Antibody variants against the toxin RelE2

A phenylalanine on a strand near the start of RelE2, a toxin from Alphaproteobacteria, stands out in a site built mostly from helices. The rest of the site mixes nonpolar side chains with polar ones, many of them acidic.

Target sequence: MNIKFSGRAEADLDAIHDYIARHNEAAAERVIQRILQAVAVLENFPLLGRDGSVDGTREFPIARLPYFVVYRIVDEAQLRVLTIMHTARQYPPS

Starting antibody Fv: VH: QITLKESGPTLVKPTQTLTLTCSFSGFSLSTFRMAVGWIRQPPGKALEWLALINYFFEKLHTTSLKTRLTISKDTSKNQVVLTMTNMDPVDTATYYCARERIISGRKSGYVDIWGQGTTVTVSS VL: ELVLTQPPSVSAAPGQKVTISCSGSSSNIGAKSVSWYQQLPGTAPKLLIYDNNKRASGIPDRFSGSKSGTSATLGITGLQTGDEADYYCGTYDSSTDEVVFGGGTELTVL

Computed backbone of the complex, before any changes:
Amino acid sequence: MNIKFSGRAEADLDAIHDYIARHNEAAAERVIQRILQAVAVLENFPLLGRDGSVDGTREFPIARLPYFVVYRIVDEAQLRVLTIMHTARQYPPS
Amino acid sequence: QITLKESGPTLVKPTQTLTLTCSFSGFSLSTFRMAVGWIRQPPGKALEWLALINYFFEKLHTTSLKTRLTISKDTSKNQVVLTMTNMDPVDTATYYCARERIISGRKSGYVDIWGQGTTVTVSS
Amino acid sequence: ELVLTQPPSVSAAPGQKVTISCSGSSSNIGAKSVSWYQQLPGTAPKLLIYDNNKRASGIPDRFSGSKSGTSATLGITGLQTGDEADYYCGTYDSSTDEVVFGGGTELTVL
Repeated sequence: MNIKFSGRAEADLDAIHDYIARHNEAAAERVIQRILQAVAVLENFPLLGRDGSVDGTREFPIARLPYFVVYRIVDEAQLRVLTIMHTARQYPPS
Repeated sequence: QITLKESGPTLVKPTQTLTLTCSFSGFSLSTFRMAVGWIRQPPGKALEWLALINYFFEKLHTTSLKTRLTISKDTSKNQVVLTMTNMDPVDTATYYCARERIISGRKSGYVDIWGQGTTVTVSS
Repeated sequence: ELVLTQPPSVSAAPGQKVTISCSGSSSNIGAKSVSWYQQLPGTAPKLLIYDNNKRASGIPDRFSGSKSGTSATLGITGLQTGDEADYYCGTYDSSTDEVVFGGGTELTVL
């Protein structure tokens, strides 16, 4: 399974990192690494996420973090990460 | 300490496929705004960027060699692998593994750490 | 064909100053930050300057960088014989999504 990030998901990584890093750079780094580790699990096990709120998407919560990965299985060869959401934020956005 | 080390054959024959491995330590490919890639330098000539893979799995390849290059990672081993098909004597060069720092909002940036390099000769 | 153009060589006496130019286009130097690399004989390159004018860790302040329009300049003052090396500019080209390097400049200290 080949992983691609959407432009929104790339921006979400930057925003998550920069928000945390203002106070704790080491914590920001650990959070990013855990998000990317979770995405790497989906490379091998793409059906681990639940059916998403938006039709055709799936959602994978990241253990012990207030984030989940929203993604789509495009075909047998490709998985696309659409966004990375904080669990306290509204999803799907209005 | 951060290290990058190239390994692979030093002599290949024309038409063969070259496979080079970069083994690195002191950082993870998942590290924020990091990328690992390959740059080559033919004897007495300029640096030529080849390919990279970045922290969110994006792969970039130099346009002129895109059909000949494959880049892949093994995150568990801290390795990045370059495969280059249909080698020709003009591909004789020193091949460097390189770590890049990605600029915010981009897929690439500048090289902050270079490996030692490995010289590959393509000859009958 | 090289995307970034540098003079093939420059030279000056110890203690003097040189500048090395790097000319590009609006899709690279005009829009993106420039980095500079030093390659001593028989060694791998190392980073000197990033983000147009910022020195890498451990690089003395006699090395400087600047950018104007589609051109960048590396300045070296107080030349030493140990500065004899090849110097490369590098940047990102947004039209091709590639990292690009200049052709290199050989510095000789006479």

Structures and outcomes here are all computed, with each effect judged by how a structure predictor rates the interface and nothing measured in a lab. Antibody residues carry H: for the heavy chain or L: for the light chain and are numbered sequentially along each, while target residues have no prefix. Each variant is made from and compared with the reference, the best design so far, which at first is the starting Fv.

What does L:A56->P do at a CDR-L2 position with no lasting target contact? The variant ranks about level with the reference, which stays. Proline makes no stable contact either, so the position probably lies too far away to matter.

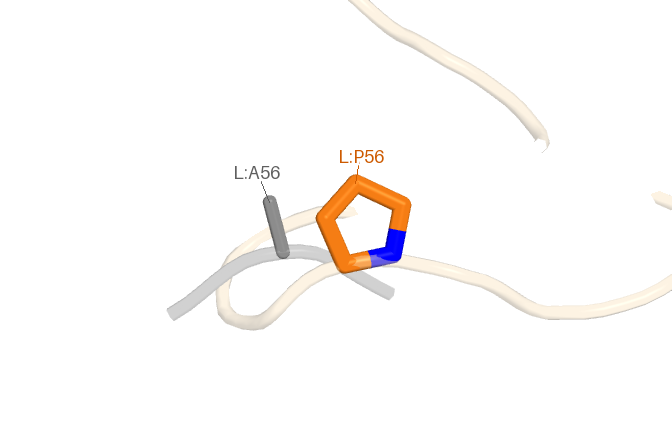
L:A56->P is shown with the old side chain gray and the new one orange, while target residues, blue in these close-ups, are too distant to appear. In every panel, a dashed line is a polar contact in that particular model; some don't hold up in repeat predictions, and the text doesn't count them.

In CDR-H2, H:Y55 lies against target I32 and L36, and H:E58 sits near the like charge of E10. How do H:Y55->M and H:E58->D fare together? They score far below the reference, and the antibody cannot be placed reliably. Methionine gives up the aromatic ring while aspartate keeps the negative charge, but their effects cannot be separated.

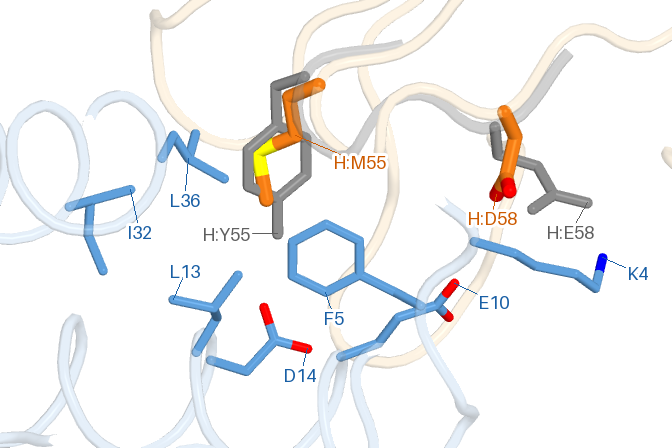
H:Y55->M and H:E58->D appear with target residues including E10, I32 and L36.

What follows from H:T31->S and H:R33->D in CDR-H1, where threonine touches target E29 and arginine forms a salt bridge with D14? This pair ranks far lower. No dependable pose emerges. A new carboxylate near D14 and D18 plausibly causes repulsion, though losing threonine's methyl group may contribute.

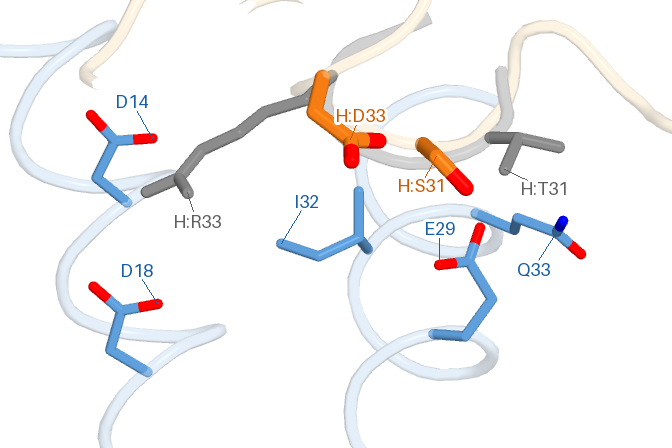
H:T31->S and H:R33->D are laid onto the reference pose beside target D14, D18 and E29.

H:F32 rests against target D14, H17 and I32, and its backbone hydrogen bonds to E29. What happens when H:F32->I is combined with H:R33->T, which replaces the partner of D14? The variant scores far below the reference, with its placement uncertain. Two shorter, branched side chains may fail to cover this helical surface, although neither is tested alone.

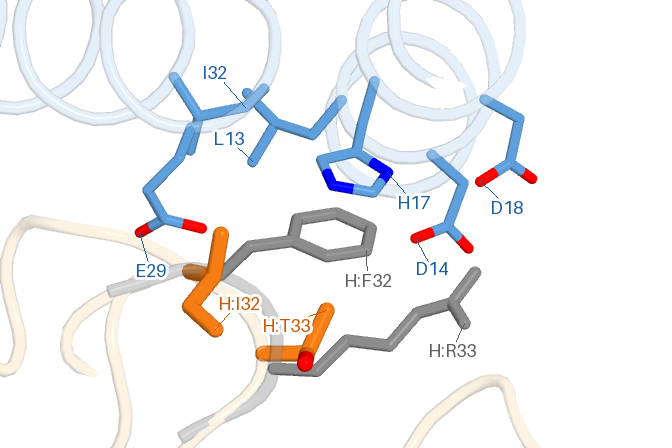
H:F32->I and H:R33->T are overlaid on the reference pose near target D14, H17 and I32.

H:F57 in CDR-H2 meets a nonpolar patch of target I3, F5, V39 and A40. How does H:F57->Y do alongside H:T31->S and H:F32->L, at the positions touching E29 and H17 respectively? The combination ranks far lower and yields no trustworthy complex. The lost ring at H:32 or a hydroxyl pressed into the nonpolar patch could be responsible, and the serine cannot be ruled out.

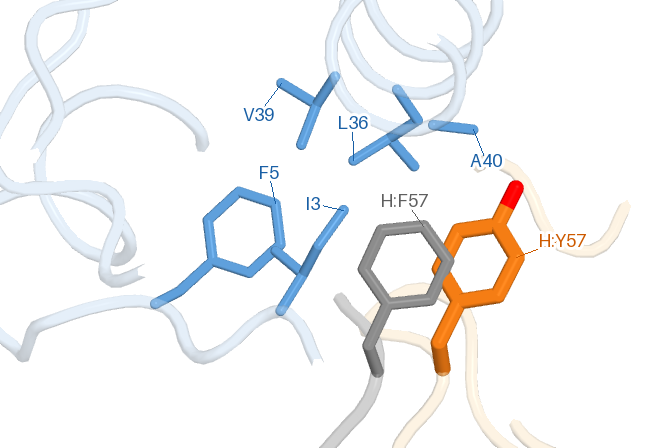
H:F57->Y is shown among target I3, F5, L36, V39 and A40.

What about H:S28->G with H:Y55->I, replacing a CDR-H1 serine that grazes target Q33 and the tyrosine on I32 and L36? The result falls far below the reference, without a reliable pose. Isoleucine may be a poor match for the space a flat ring occupies, and glycine may loosen the loop.

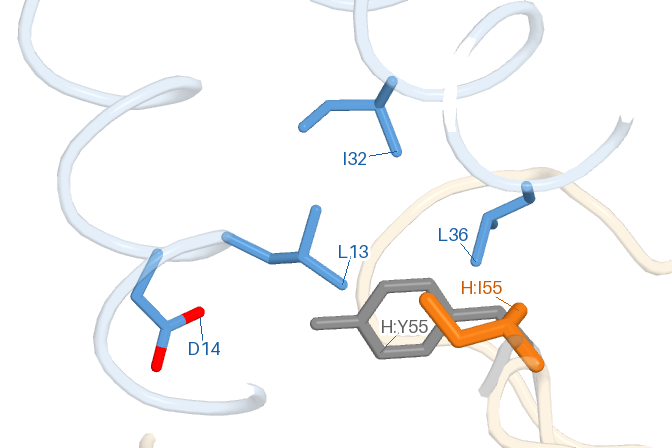
H:Y55->I appears beside target L13, D14, I32 and L36.

How does H:F32->S alone affect the design, given the ring's contacts with target D14, H17 and I32? It ranks far lower, and the prediction settles on no clear arrangement. This single mutation shows that the side chain matters. Serine retains the backbone that could bond to E29, but is probably too small to replace the ring's packing.

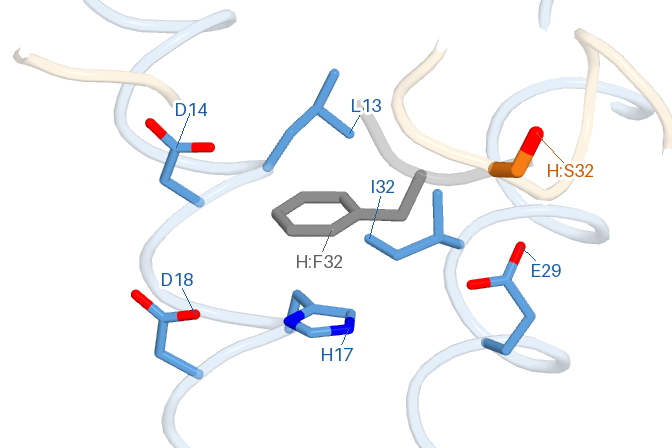
H:F32->S is laid onto the reference pose with target D14, H17, E29 and I32.

H:F56 in CDR-H2 touches target F5 and E10. Where does a variant land with H:F56->K, plus H:T31->H beside E29 and H:F32->R beside D14, H17 and I32? It lands far below the reference. With no credible pose, the cause is uncertain, but positive charges near the target's acids apparently do not make up for two lost phenyl rings.

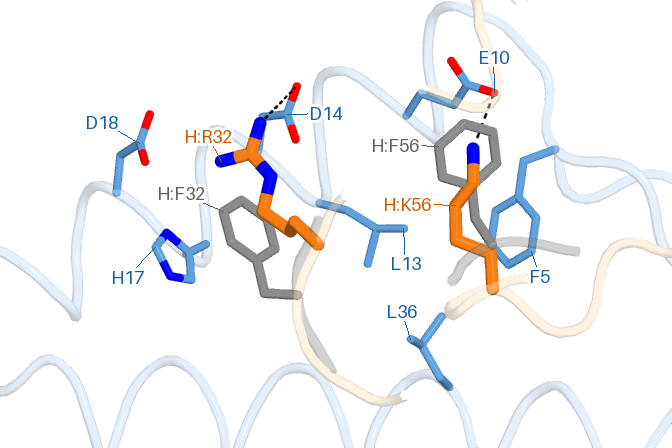
H:F32->R and H:F56->K are drawn with target F5, E10, D14 and H17.

What comes of H:F32->W, H:R33->K and H:S104->R, which change the ring on target H17, the salt bridge to D14 and a CDR-H3 serine that only brushes D14? The variant ranks higher and becomes the reference, carrying all three mutations forward. H:W32 lies against H17, E29 and I32 and hydrogen bonds to H17. Neither H:K33 nor H:R104 holds a steady contact, while H:K59 gains a hydrogen bond to target N2. The larger ring with its polar NH is a plausible cause, but no variant isolates it.

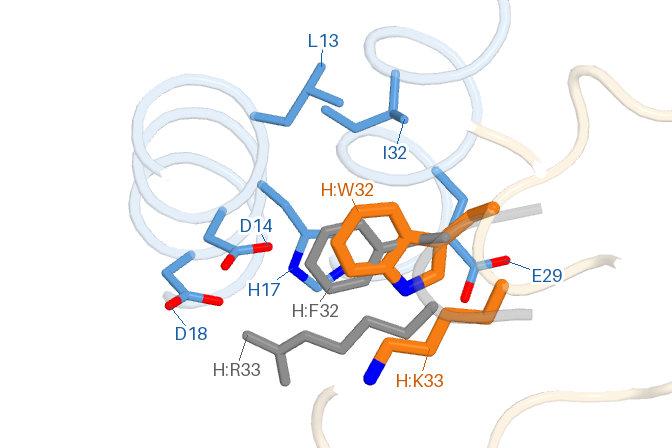
H:F32->W and H:R33->K appear with target D14, H17, E29 and I32.

What does H:F57->W do on the patch formed by target I3, F5, V39 and A40? It scores above the reference and is carried forward. Tryptophan keeps those contacts and adds a hydrogen bond to E43, while the bond from H:K59 to N2 disappears. An indole seems to suit a nonpolar patch with an acid at its rim, offering both a broad face and a hydrogen bond donor.

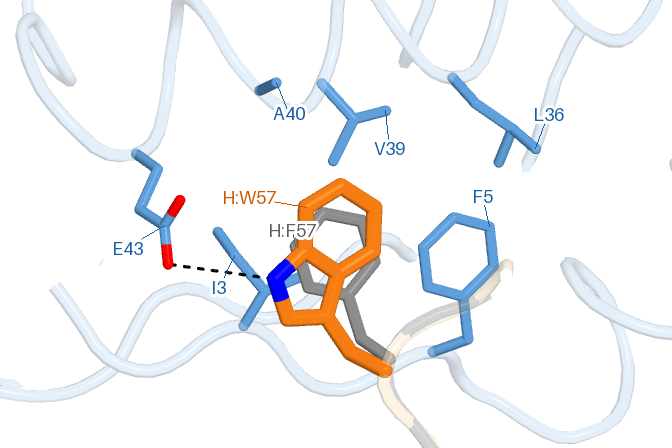
H:F57->W is shown with target I3, F5, V39, A40 and E43.

H:W32 now touches target L13, D14, H17, E29 and I32, H:F56 meets F5, E10 and L13, and H:W57 covers the patch by E43. How do H:W32->T, H:F56->V and H:W57->L fare? Together they rank far lower, leaving the complex poorly defined. Shrinking three aromatic side chains at once probably removes too much packing surface.

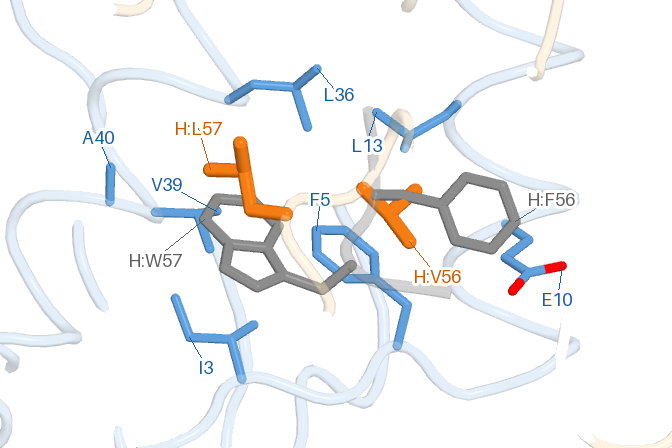
H:W57->L and H:F56->V appear near target I3, F5, E10 and V39.

What is the effect of H:K33->R, restoring arginine where lysine only skims target D14? The ranking is essentially unchanged, and the reference keeps lysine. Arginine forms no persistent contact here, suggesting that either positive side chain serves and that a fixed salt bridge is not required.

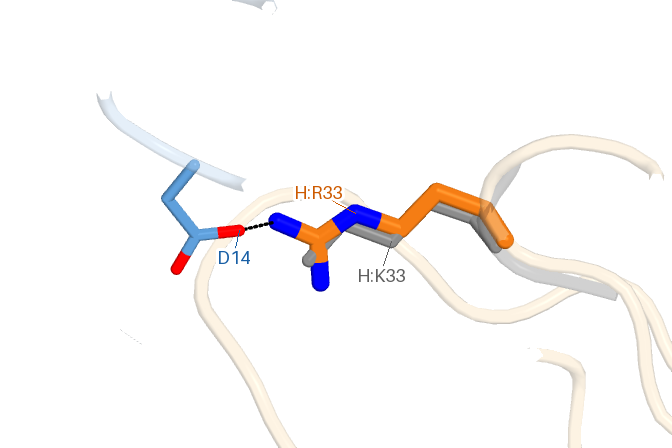
H:K33->R is drawn beside target D14.

H:S28 grazes target Q33, H:S30 rests on it, and H:W57 spans the nonpolar patch and bonds to E43. What happens with H:S28->K, H:S30->I and H:W57->L? The variant scores far below the reference, and the antibody shifts. H:K28 still only grazes Q33, H:I30 meets L36 and Q37, and H:L57 retains just I3 and A40. Salt bridges form from H:K73 to E43 and from H:R106 to E10, but H:W32 loses its bond to H17 and H:T75 leaves A40. Poorer coverage of the patch may explain the drop, though the bulkier H:I30 could also displace the loop.

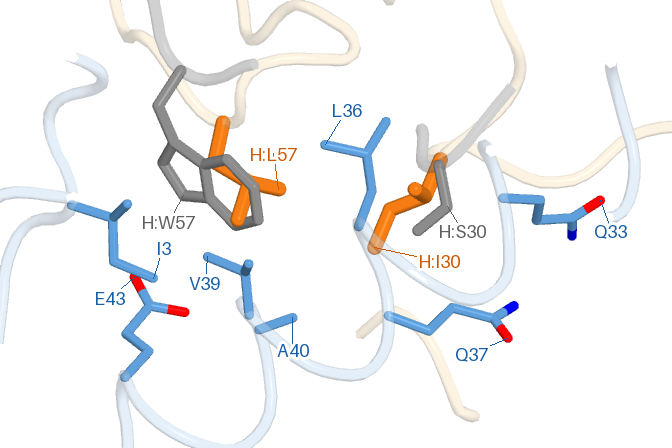
H:W57->L and H:S30->I are shown with target I3, Q33, L36, Q37 and A40.

How does H:W57->D alone compare, replacing the ring on target I3, F5, V39 and A40? It ranks far lower, with no convincing placement. Aspartate likely leaves the nonpolar patch uncovered and brings a negative charge toward E43, where tryptophan donates a hydrogen bond.

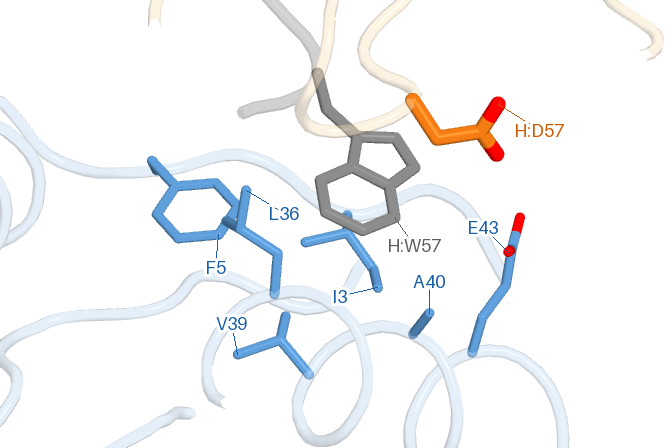
H:W57->D appears among target I3, F5, V39, A40 and E43.

What does H:Y55->F do by removing the hydroxyl from a ring that lies on target L36? The variant scores far below the reference. Phenylalanine still touches L36, and the contact between H:T75 and A40 is lost. These contacts do not explain so large a drop, but the single mutation suggests that the hydroxyl matters.

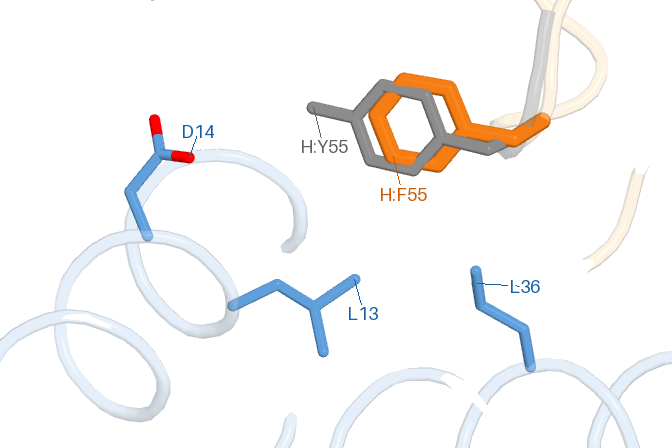
H:Y55->F is shown beside target L13, D14 and L36.

In the current reference, H:R104 forms a salt bridge with target D18. Where does H:R104->K rank? It comes out about even, so arginine stays. Lysine holds no lasting contact, which suggests that this bridge adds little, at least while the positive charge remains.

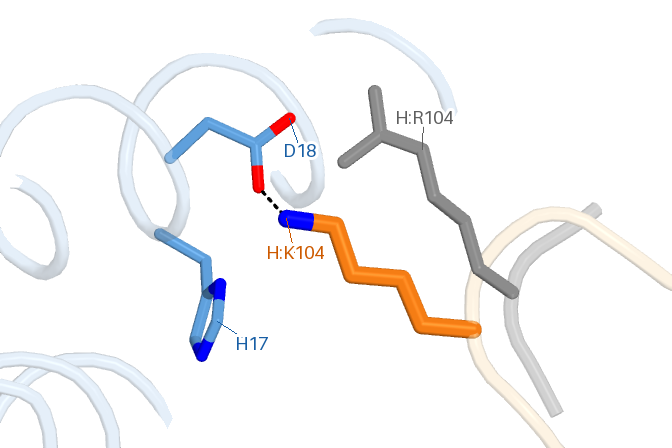
H:R104->K is drawn with target H17 and D18.

How do H:S30->N and H:W32->Y fare, where serine touches target Q33 and tryptophan sits among L13, D14, E29 and I32 while bonding to H17? The pair ranks higher and becomes the reference. H:N30 reaches both Q33 and L36. H:Y32 lies against D14, H17 and I32, with a hydrogen bond to D14 and a backbone bond to E29, while H:T75 loses touch with A40. Tyrosine may balance packing and polarity better, and asparagine may add useful reach, but neither can be credited alone.

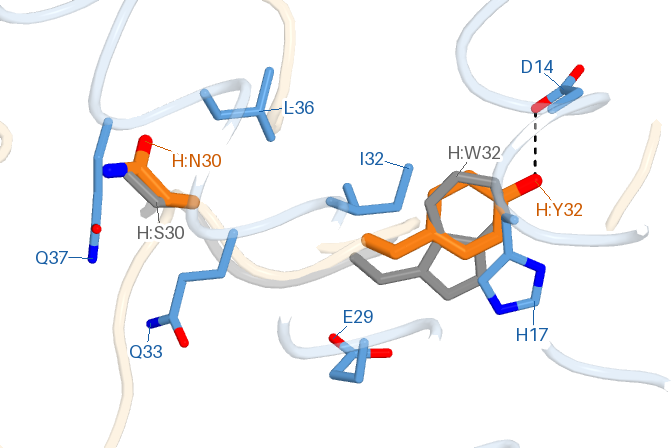
H:W32->Y and H:S30->N appear with target D14, H17, E29, I32, Q33 and L36.

That variant is the best overall, ranking far above the start with a confidently predicted interface. Its net mutations are H:S30->N, H:F32->Y, H:R33->K, H:F57->W and H:S104->R. In its model, H:K33 forms a salt bridge with target D14, and H:R104 forms one with D18.

Final sequence: VH: QITLKESGPTLVKPTQTLTLTCSFSGFSLNTYKMAVGWIRQPPGKALEWLALINYFWEKLHTTSLKTRLTISKDTSKNQVVLTMTNMDPVDTATYYCARERIIRGRKSGYVDIWGQGTTVTVSS VL: ELVLTQPPSVSAAPGQKVTISCSGSSSNIGAKSVSWYQQLPGTAPKLLIYDNNKRASGIPDRFSGSKSGTSATLGITGLQTGDEADYYCGTYDSSTDEVVFGGGTELTVL

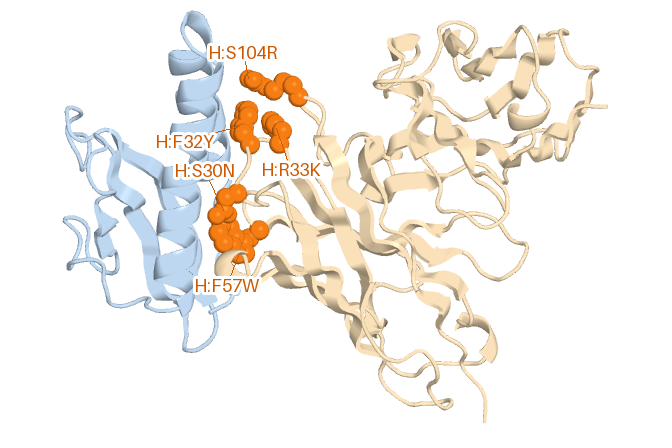
The whole final complex shows the target in pale blue and the antibody in pale orange, with side chains that differ from the start as orange spheres.

The predictions favor an interface carried by aromatic residues in CDR-H1 and CDR-H2. At H:57 they prefer tryptophan, which covers target I3, F5, V39 and A40 and bonds to E43. At H:32 they favor a ring against H17 and I32, with tyrosine or tryptophan present in the higher-ranking designs. H:55 does best as tyrosine on L36, hydroxyl included. H:F56 on F5 and E10 and H:T31 on E29 look worth keeping, though both change only alongside other mutations.

Around this core, the best model has asparagine at H:30 and positive side chains at H:33 and H:104, where lysine and arginine rank alike. The predictions argue against trading the central rings for small, aliphatic or charged side chains, and against placing acidic residues opposite target D14 or E43.